# Designing a nanobody against UPF0102 protein A2Y33_03035

The target is UPF0102 protein A2Y33_03035, from unclassified Spirochaetota.

Target sequence: MAKSNKAFGDYGEDIAGRYLEGLGYRLLAKNYRNRYGEIDLILLDNGVLVLAEVKIRRNPDDAGLEDTISMTKIKKILKCAEIYLEGNVVEFKEMRIDAVLVLEGSGAQRINHIKDIY

Starting nanobody, numbered sequentially along the chain: QVQLVESGGGLVQPGRSLRLSCAASGYKIRSSSMAWYRQAPGKQRELVASIGLAGDTDYADSVKGRFTISRDNGKNTVYLQMNSLKPEDTAVYYCNVRVKDYWGQGTQVTVSS

In silico complex, binder last:
């Protein structure tokens, strides 16, 4: 059961990653973790460092993405990113946090990508 | 071109206050940890205060309780409020974007009678 939830989350991150790469973003890291938290995807979008939070849902009625991403979570992402940037040389002039909601309905997949939620 | 311009330094008497400003251009300061360093004559440059991406702050022991770092992302500016200044605070103060190793030119603070 915990294994199924992790596998479903990993699947969602794969979908979001491919979607963002299809937009021209370059993937730098996936599922980056440290003592402050985790960042689902780290990418570059034309000189902008993008920290993507991914949610995957089976039920379209659960599409209230901004209701599930709190300021507490945003601060954890930012602290986690600070450690990533101390250990990795990345050229960028701006950073943003994006949310990617993957909706896995019967026979249809939709992606809701909200830029710069912070 | 990234530029960091410090201002607000000067000559003040002990016990007085100064507020330093660091205006950034060509770089969004919300995207990095920002810091103030200082260098007194004949000494190594030392970290004074830092403010992280999430707004968490840290201070050198010698300035805790007297100095406050803050930033205004809308004005793209970092501040250092320096209260209860002592002669030992005399130095050139530098603004720094830590992740990118960008530095300002510095502003002189002199605390003397």
């Amino acid at each position: 059961m915990a294994k199924s939830n992790k596998a479903f989350g990993d699947y969602g991150e794969d979908i979001a990653g491919r979607y963002l790469e299809g937009l021209g973003y370059r993937l730098l890291a996936k599922n980056y973790r440290n003592r402050y938290g985790e960042i689902d995807l780290i990418l570059l979008d034309n000189g902008v460092l993008v920290l993507a939070e991914v949610k995957i849902r089976r039920n379209p009625d659960d599409a209230g993405l901004e209701d599930t991403i709190s300021m507490t979570k945003i601060k954890k992402i930012l602290k986690c990113a600070e450690i990533y940037l101390e250990g990795n040389v990345v050229e960028f002039k701006e950073m943003r946090i994006d949310a990617v909601l993957v909706l896995e309905g019967s026979g249809a997949q939709r992606i809701n990508h909200i830029k710069d939620i912070y | 071109q990234v530029q960091l311009v410090e201002s607000g330094g000067g000559l003040v008497q002990p016990g007085r206050s100064l507020r330093l400003s660091c205006a950034a251009s060509g770089y969004k300061i919300r995207s990095s940890s920002m810091a103030w360093y200082r260098q007194a004559p004949g000494k190594q440059r030392e970290l004074v205060a830092s403010i992280g991406l999430a707004g968490d702050t840290d201070y050198a022991d010698s300035v805790k309780g007297r100095f406050t770092i803050s930033r205004d992302n809308g004005k793209n500016t970092v501040y250092l409020q320096m209260n209860s200044l002592k002669p030992e605070d005399t130095a050139v103060y530098y603004c720094n974007v830590r992740v990118k190793d960008y530095w300002g030119q510095g502003t002189q603070v002199t605390v003397s009678s």

All structures and binding outcomes here come from computation, and none has been measured.

## CDR1 and its neighboring loops

Is the S31M/L53Y/A54Y variant predicted to bind the target more strongly than the starting design? No, it appears to bind more weakly. Originally, the binder's Ser31 hydrogen-bonds to the backbone of the target's Met95. In CDR2, Leu53 rests against the target's Leu78, Ala81, Glu82 and Met95, and Ala54 against Lys75 and Lys79. All three replacements are larger and may crowd these sites, but the variant cannot be placed reliably. The start remains the working design.

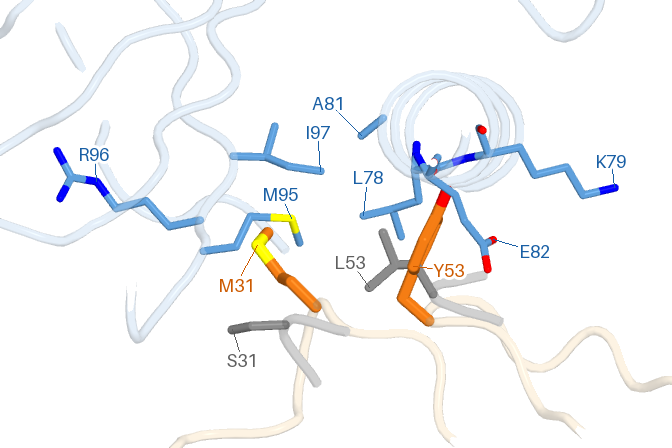
L53Y and S31M laid onto the earlier pose near the target's Leu78, Glu82 and Met95, with old side chains gray, new ones orange and target residues blue. Throughout, dashed lines are the polar contacts of just the one model drawn; some don't hold up in repeat predictions, and the text doesn't count them.

Does K28P/S31F/L53M confer improved recognition of the target? No, predicted recognition worsens. The binder's Lys28 lies against the target's Glu94. Proline removes its charge and backbone NH, while phenylalanine puts a ring where little Ser31 sat. With the new arrangement uncertain, no single mutation can be blamed.

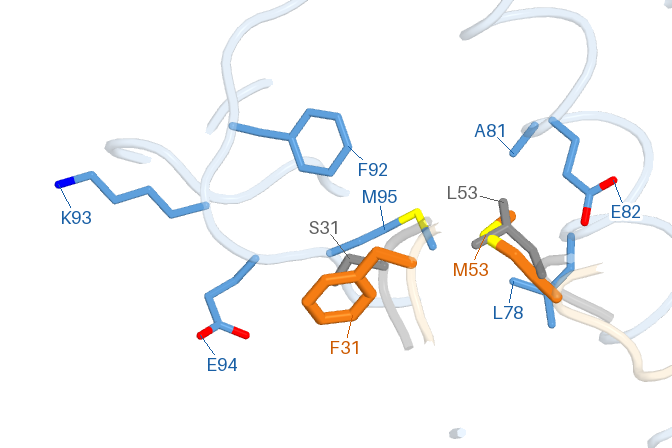
L53M and S31F, with the target's Leu78, Glu82, Glu94 and Met95.

Is there any binding benefit from R30Y? None; it is a predicted liability. The binder's Arg30 forms a salt bridge with the target's Asp116 and hydrogen-bonds to the backbone of Met95 and Tyr118. Tyrosine has neither the charge nor the multiple donors of arginine, which probably explains the decline, though its own contacts are unresolved.

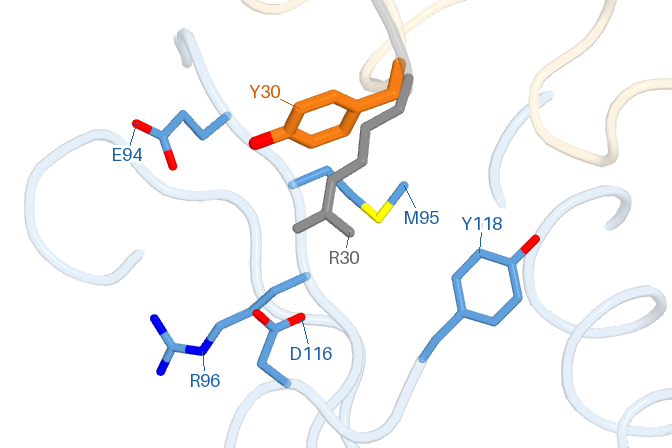
R30Y, with the target's Met95, Asp116 and Tyr118.

## CDR3 and the flanking contacts

Is binding lost with Y27E/V99M/K100L? Yes, predicted binding declines sharply. The binder's Tyr27 leans on the target's Lys93, Val99 meets Leu85, and Lys100 contacts Phe92 while hydrogen-bonding to the Val90 backbone. The variant gives up an aromatic ring and alters both CDR3 contacts at once. No dependable complex emerges to show which matters most.

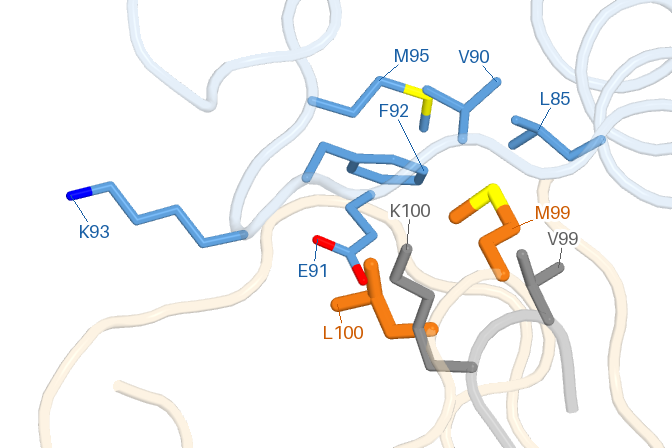
V99M and K100L, with the target's Leu85, Val90 and Phe92.

True or false: compared with the working design, L53M/A54P/K100P changes binding very little. False; predicted binding improves. The binder's Met53 keeps contact with the target's Leu78, Ala81 and Glu82, loses Met95, and adds a backbone hydrogen bond to Glu82. Pro54 reaches Leu78 as well as Lys75 and Lys79. Pro100 gives up the Val90 bond and only grazes Phe92. Salt bridges also appear from the binder's Asp56 to the target's Lys79, and from Arg98 to the target's Glu86.

A flexible methionine beside a compact proline plausibly fits this helix better, although the credit belongs to the set. All three mutations enter the working design.

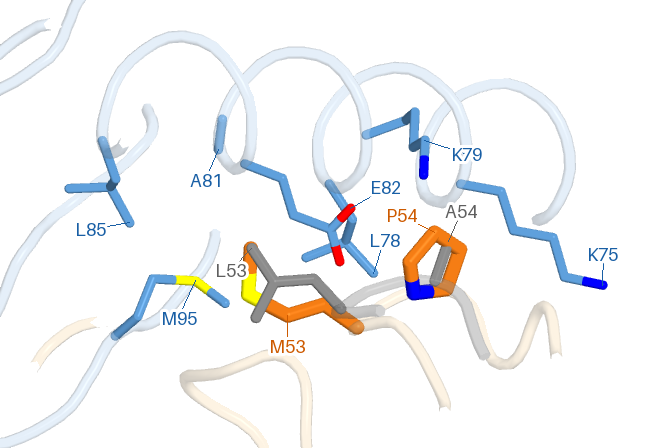
L53M and A54P, with the target's Lys75, Leu78, Lys79, Ala81 and Glu82.

True or false: P54N/R98K/V99S makes the nanobody a weaker binder. True, it is predicted to weaken. The binder's Asn54 retains only the target's Lys75, and Asp56 loses its bridge to Lys79. Lys98 still pairs with the target's Glu86, and Ser99 skims Leu85 and Phe92 just as valine does. The contacts therefore point toward position 54, though this step does not isolate it.

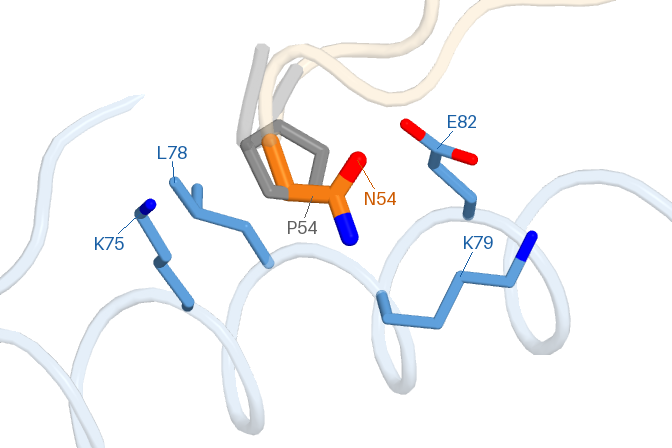
P54N, with the target's Lys75, Leu78, Lys79 and Glu82.

## The target's strand and helix

Is the S31D variant predicted to bind more strongly? No, it appears comparable. The binder's Asp31 keeps serine's contact with the target's Glu94 and its bond to the Met95 backbone, and fits closer against Met95. Asp56 gains contact with the target's Lys79, but Lys28 leaves Glu94 and Arg30 loses its Asp116 bridge. Gains and losses seem to cancel, and Ser31 stays.

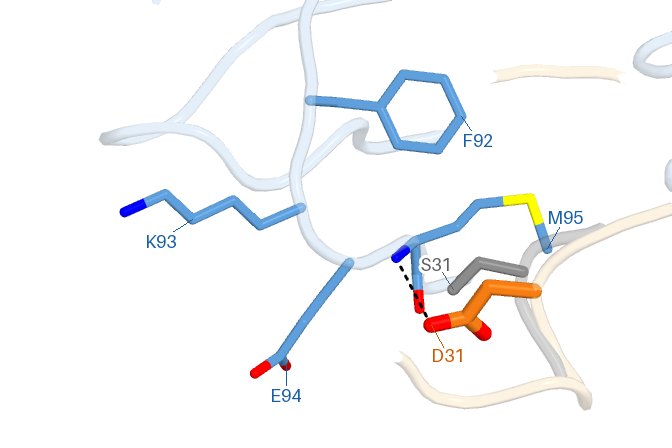
S31D, with the target's Phe92, Lys93, Glu94 and Met95.

Does R30K/S31N/P54S improve recognition? No, modelled recognition becomes much worse, and the binder's position is uncertain. Lysine keeps the charge at position 30 but may not bridge the target's Asp116 and Met95 backbone as arginine does. Asparagine enlarges position 31, and serine removes the ring that meets the target's helix. Any of these could contribute.

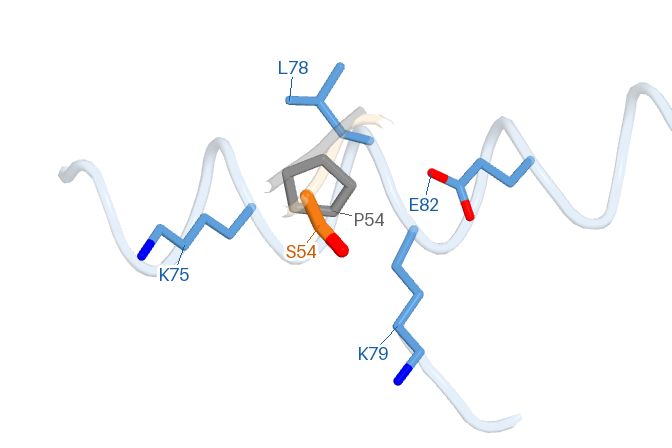
P54S, with the target's Lys75, Leu78, Lys79 and Glu82.

Does P54W bring any binding benefit? None; it is predicted to be a severe liability. The binder's proline nestles against the target's Lys75, Leu78 and Lys79. Tryptophan offers more nonpolar surface but probably cannot fit so close to the helix. That remains an inference, since the variant has no trustworthy placement.

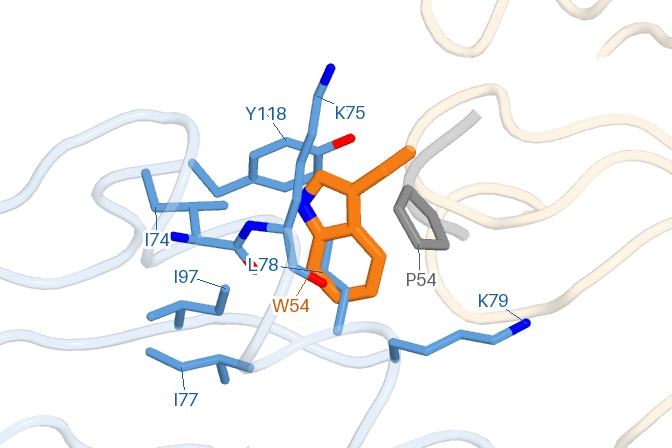
P54W laid onto the earlier pose, with the target's Lys75, Leu78, Lys79 and Tyr118.

Is binding lost with S31R/G52F/M53L? Yes, computed binding declines, and the binder shifts. Its Arg31 keeps the bond to the target's Met95 backbone and takes over the Asp116 bridge, while Arg30 loses both and moves to Tyr118. Lys28 parts from the target's Glu94. Leu53 loses Ala81 and its backbone bond to Glu82, although the binder's Ser33 gains such a bond. Phe52 only brushes the target's Lys79, where glycine brushed Glu82. The added arginine seems to displace an existing partnership without strengthening the interface.

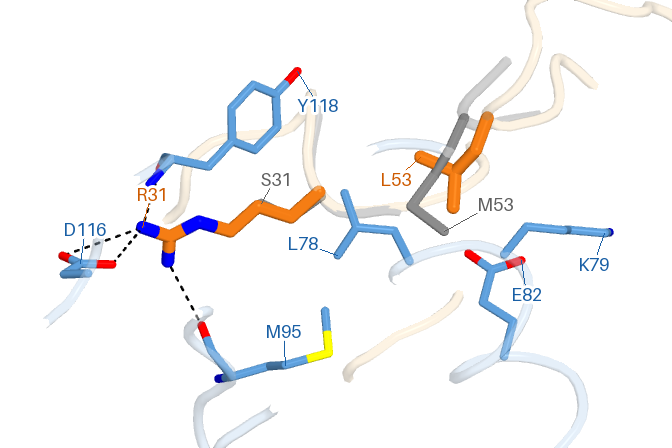
M53L and S31R, with the old binder laid onto the new pose beside the target's Leu78, Glu82, Met95 and Asp116.

## Polar contacts across the interface

True or false: R30P/S33F/P54L leaves binding nearly unchanged. False; predicted binding deteriorates greatly. Proline cannot supply the binder's Arg30 salt bridge, phenylalanine cannot reproduce the hydrogen bond from Ser33 to the target's Glu82, and leucine needs more room than Pro54. These are plausible costs, but no reliable structure separates them.

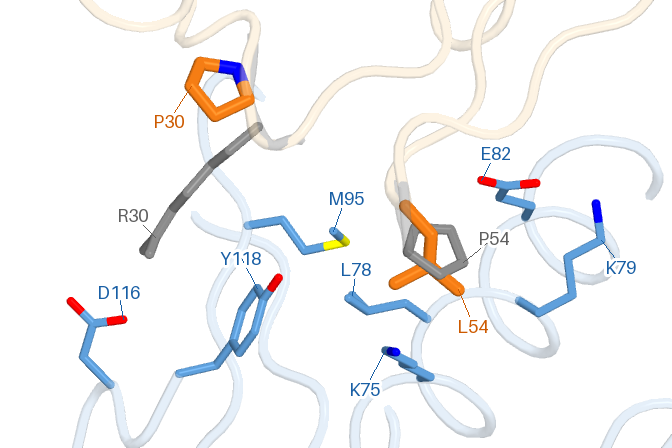
P54L and R30P, with the target's Lys75, Leu78, Lys79, Met95 and Asp116.

True or false: D56A/R98K/P100I weakens binding. True, and the predicted drop is large. Alanine removes the binder's bridge to the target's Lys79, and isoleucine releases the backbone constraint of Pro100 near the target's Phe92. Lys98 preserved the Glu86 bridge earlier, so the other mutations are likelier suspects, although this variant's contacts are unknown.

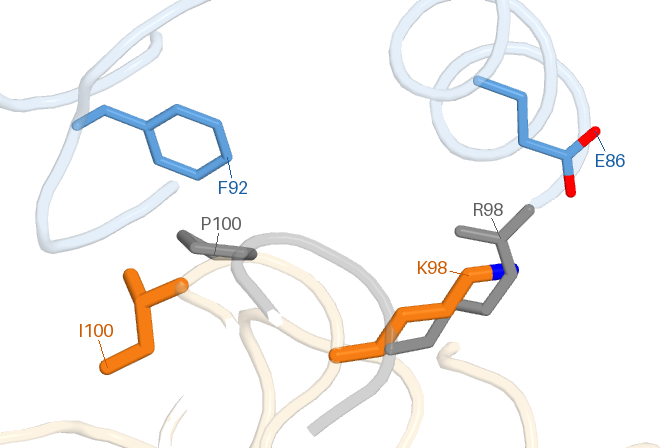
R98K and P100I, with the target's Glu86 and Phe92.

Is Y27E/S33D/M53H predicted to bind more strongly? No, it appears far weaker, with no settled binding mode. The binder's Asp33 would put negative charge beside the target's Glu82, and His53 would bring a polar ring to Leu78 and Ala81. Glu27 might attract the target's Lys93, but it sacrifices tyrosine's broad surface. Both variants containing Y27E fare very poorly, though neither tests it alone.

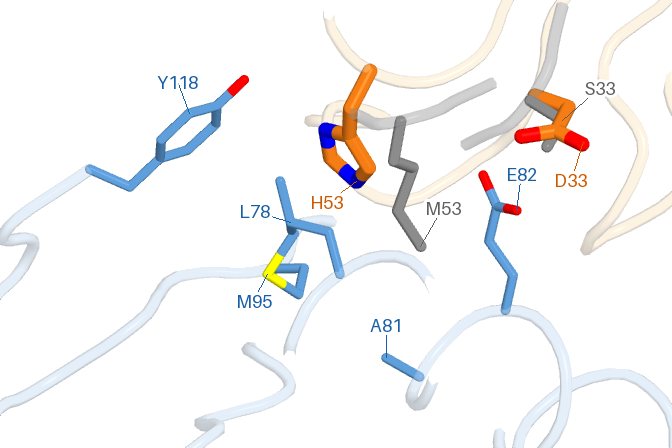
M53H and S33D laid onto the earlier pose, with the target's Leu78, Ala81, Glu82 and Met95.

## Small side chains around CDR1, CDR2 and CDR3

Does G26D confer improved recognition? No; predicted recognition is essentially unaffected. The binder's Gly26 has no steady partner, and aspartate makes only glancing contact with the target's Lys93. The charges are complementary, but no salt bridge forms. The working design keeps glycine.

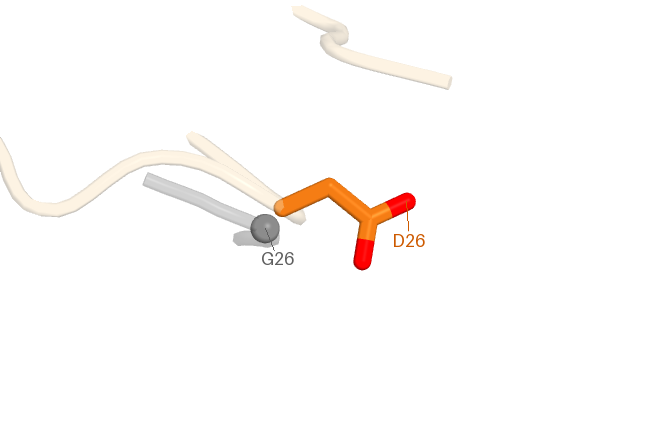
G26D, with no target residue close enough to be drawn.

Is there a binding benefit from P54S alone? None; the prediction counts it a liability. The binder's serine keeps the target's Lys75 but loses Leu78 and Lys79, as asparagine did. Arg30 gains a bond to the target's Tyr118 backbone and Asp56 moves away from Glu82, yet these do not compensate. Position 54 seems to need compact nonpolar surface. The steeper fall with R30K/S31N/P54S suggests that its CDR1 mutations added a cost of their own.

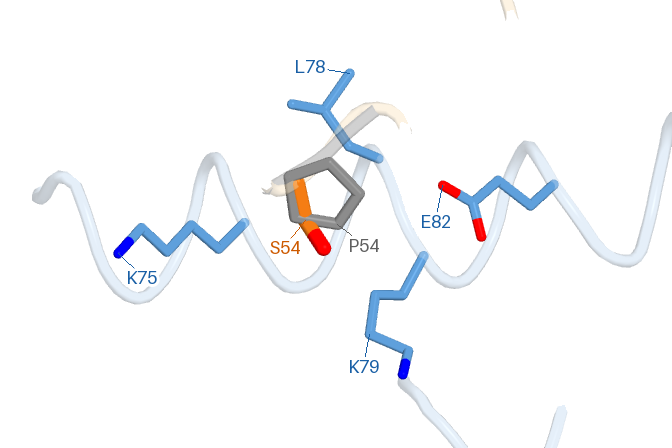
P54S, with the target's Lys75, Leu78, Lys79 and Glu82.

Is binding lost with S31G? No, a gain is predicted. Glycine surrenders the hydrogen bond to the target's Met95 and only lightly meets Leu85, Phe92 and Met95. However, the binder's Tyr27 now reaches the target's Phe92, Lys28 makes a backbone-to-backbone bond with Lys93, and Val99 settles against Leu85, while Met53 loses Ala81. Removing the side chain may let CDR1 seat more closely. Gly31 joins the working design.

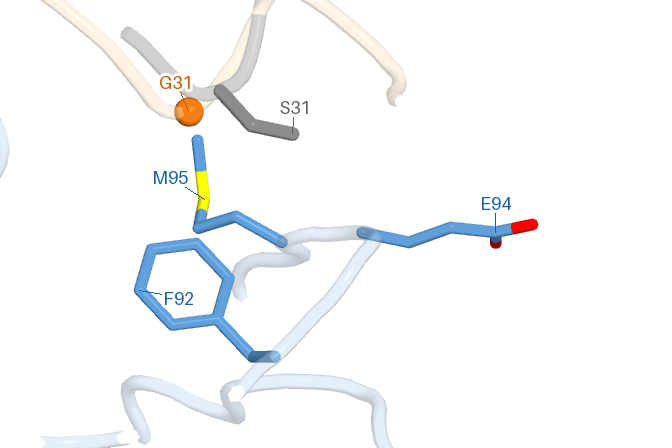
S31G, with the target's Phe92, Glu94 and Met95.

True or false: compared with the working design, G26D/K28R/V99A changes binding very little. False; modelled binding improves. The binder's Asp26 now lies against the target's Lys93 and forms a salt bridge with it. Arg28 preserves lysine's contacts with the target's Lys93 and Glu94, Ala99 still meets Leu85, and Pro100 closes onto Phe92. Since G26D was neutral earlier, its bridge may depend on Gly31 or the accompanying mutations. All three are retained.

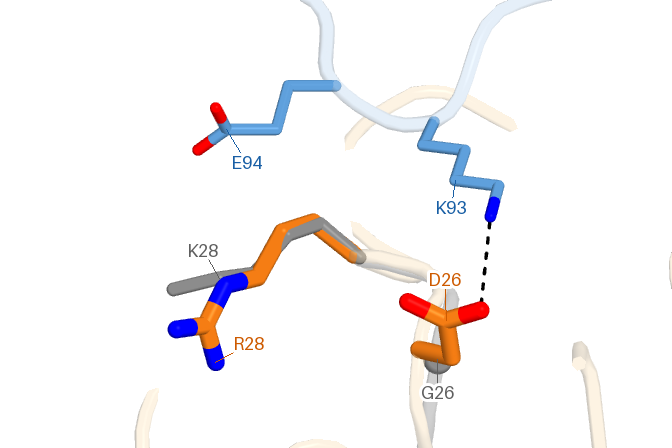
K28R and G26D, with the target's Lys93 and Glu94.

## What the target wants from a binder

The best design carries G26D/K28R/S31G/L53M/A54P/V99A/K100P. It is predicted to bind far better than the start, and its interface is modelled with confidence.

Final sequence: QVQLVESGGGLVQPGRSLRLSCAASDYRIRGSSMAWYRQAPGKQRELVASIGMPGDTDYADSVKGRFTISRDNGKNTVYLQMNSLKPEDTAVYYCNVRAPDYWGQGTQVTVSS

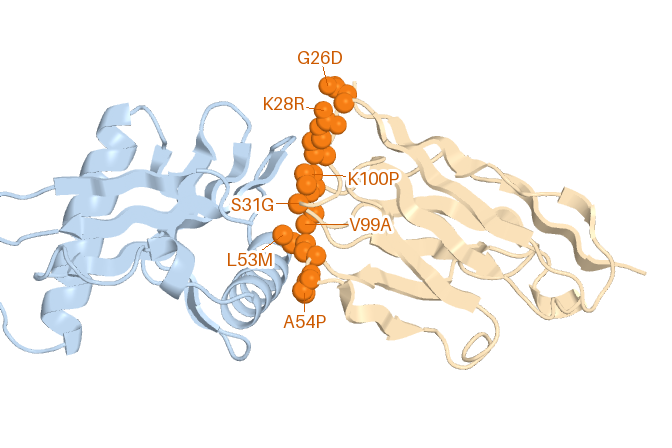
The final complex, with the target pale blue, the binder pale orange and side chains that differ from the start as orange spheres.

Along the target's Phe92 to Met95 stretch, the predictions favor a closely seated CDR1. The binder's Arg30 links the target's Met95 backbone to Asp116, and glycine at 31 does better than serine. Tyr27 covers the target's Phe92 and Lys93. Acidic Asp26 and basic Arg28 complement its Lys93 and Glu94, though their benefit appears only within a combined step.

On the target's helix, the predictions favor flexible, nonpolar Met53 against Leu78 and Glu82, compact Pro54 against Lys75, Leu78 and Lys79, and acidic Asp56 paired with Lys79. In CDR3, small nonpolar Ala99 and Pro100 meet the target's Leu85 and Phe92. Within these loops, only Pro54 is supported by single mutations.

The clearest things to avoid are replacing the binder's Arg30 and putting a bulky or polar side chain at 54. Combined steps also caution against large residues at 31 and against giving up Tyr27, Ser33 or Asp56.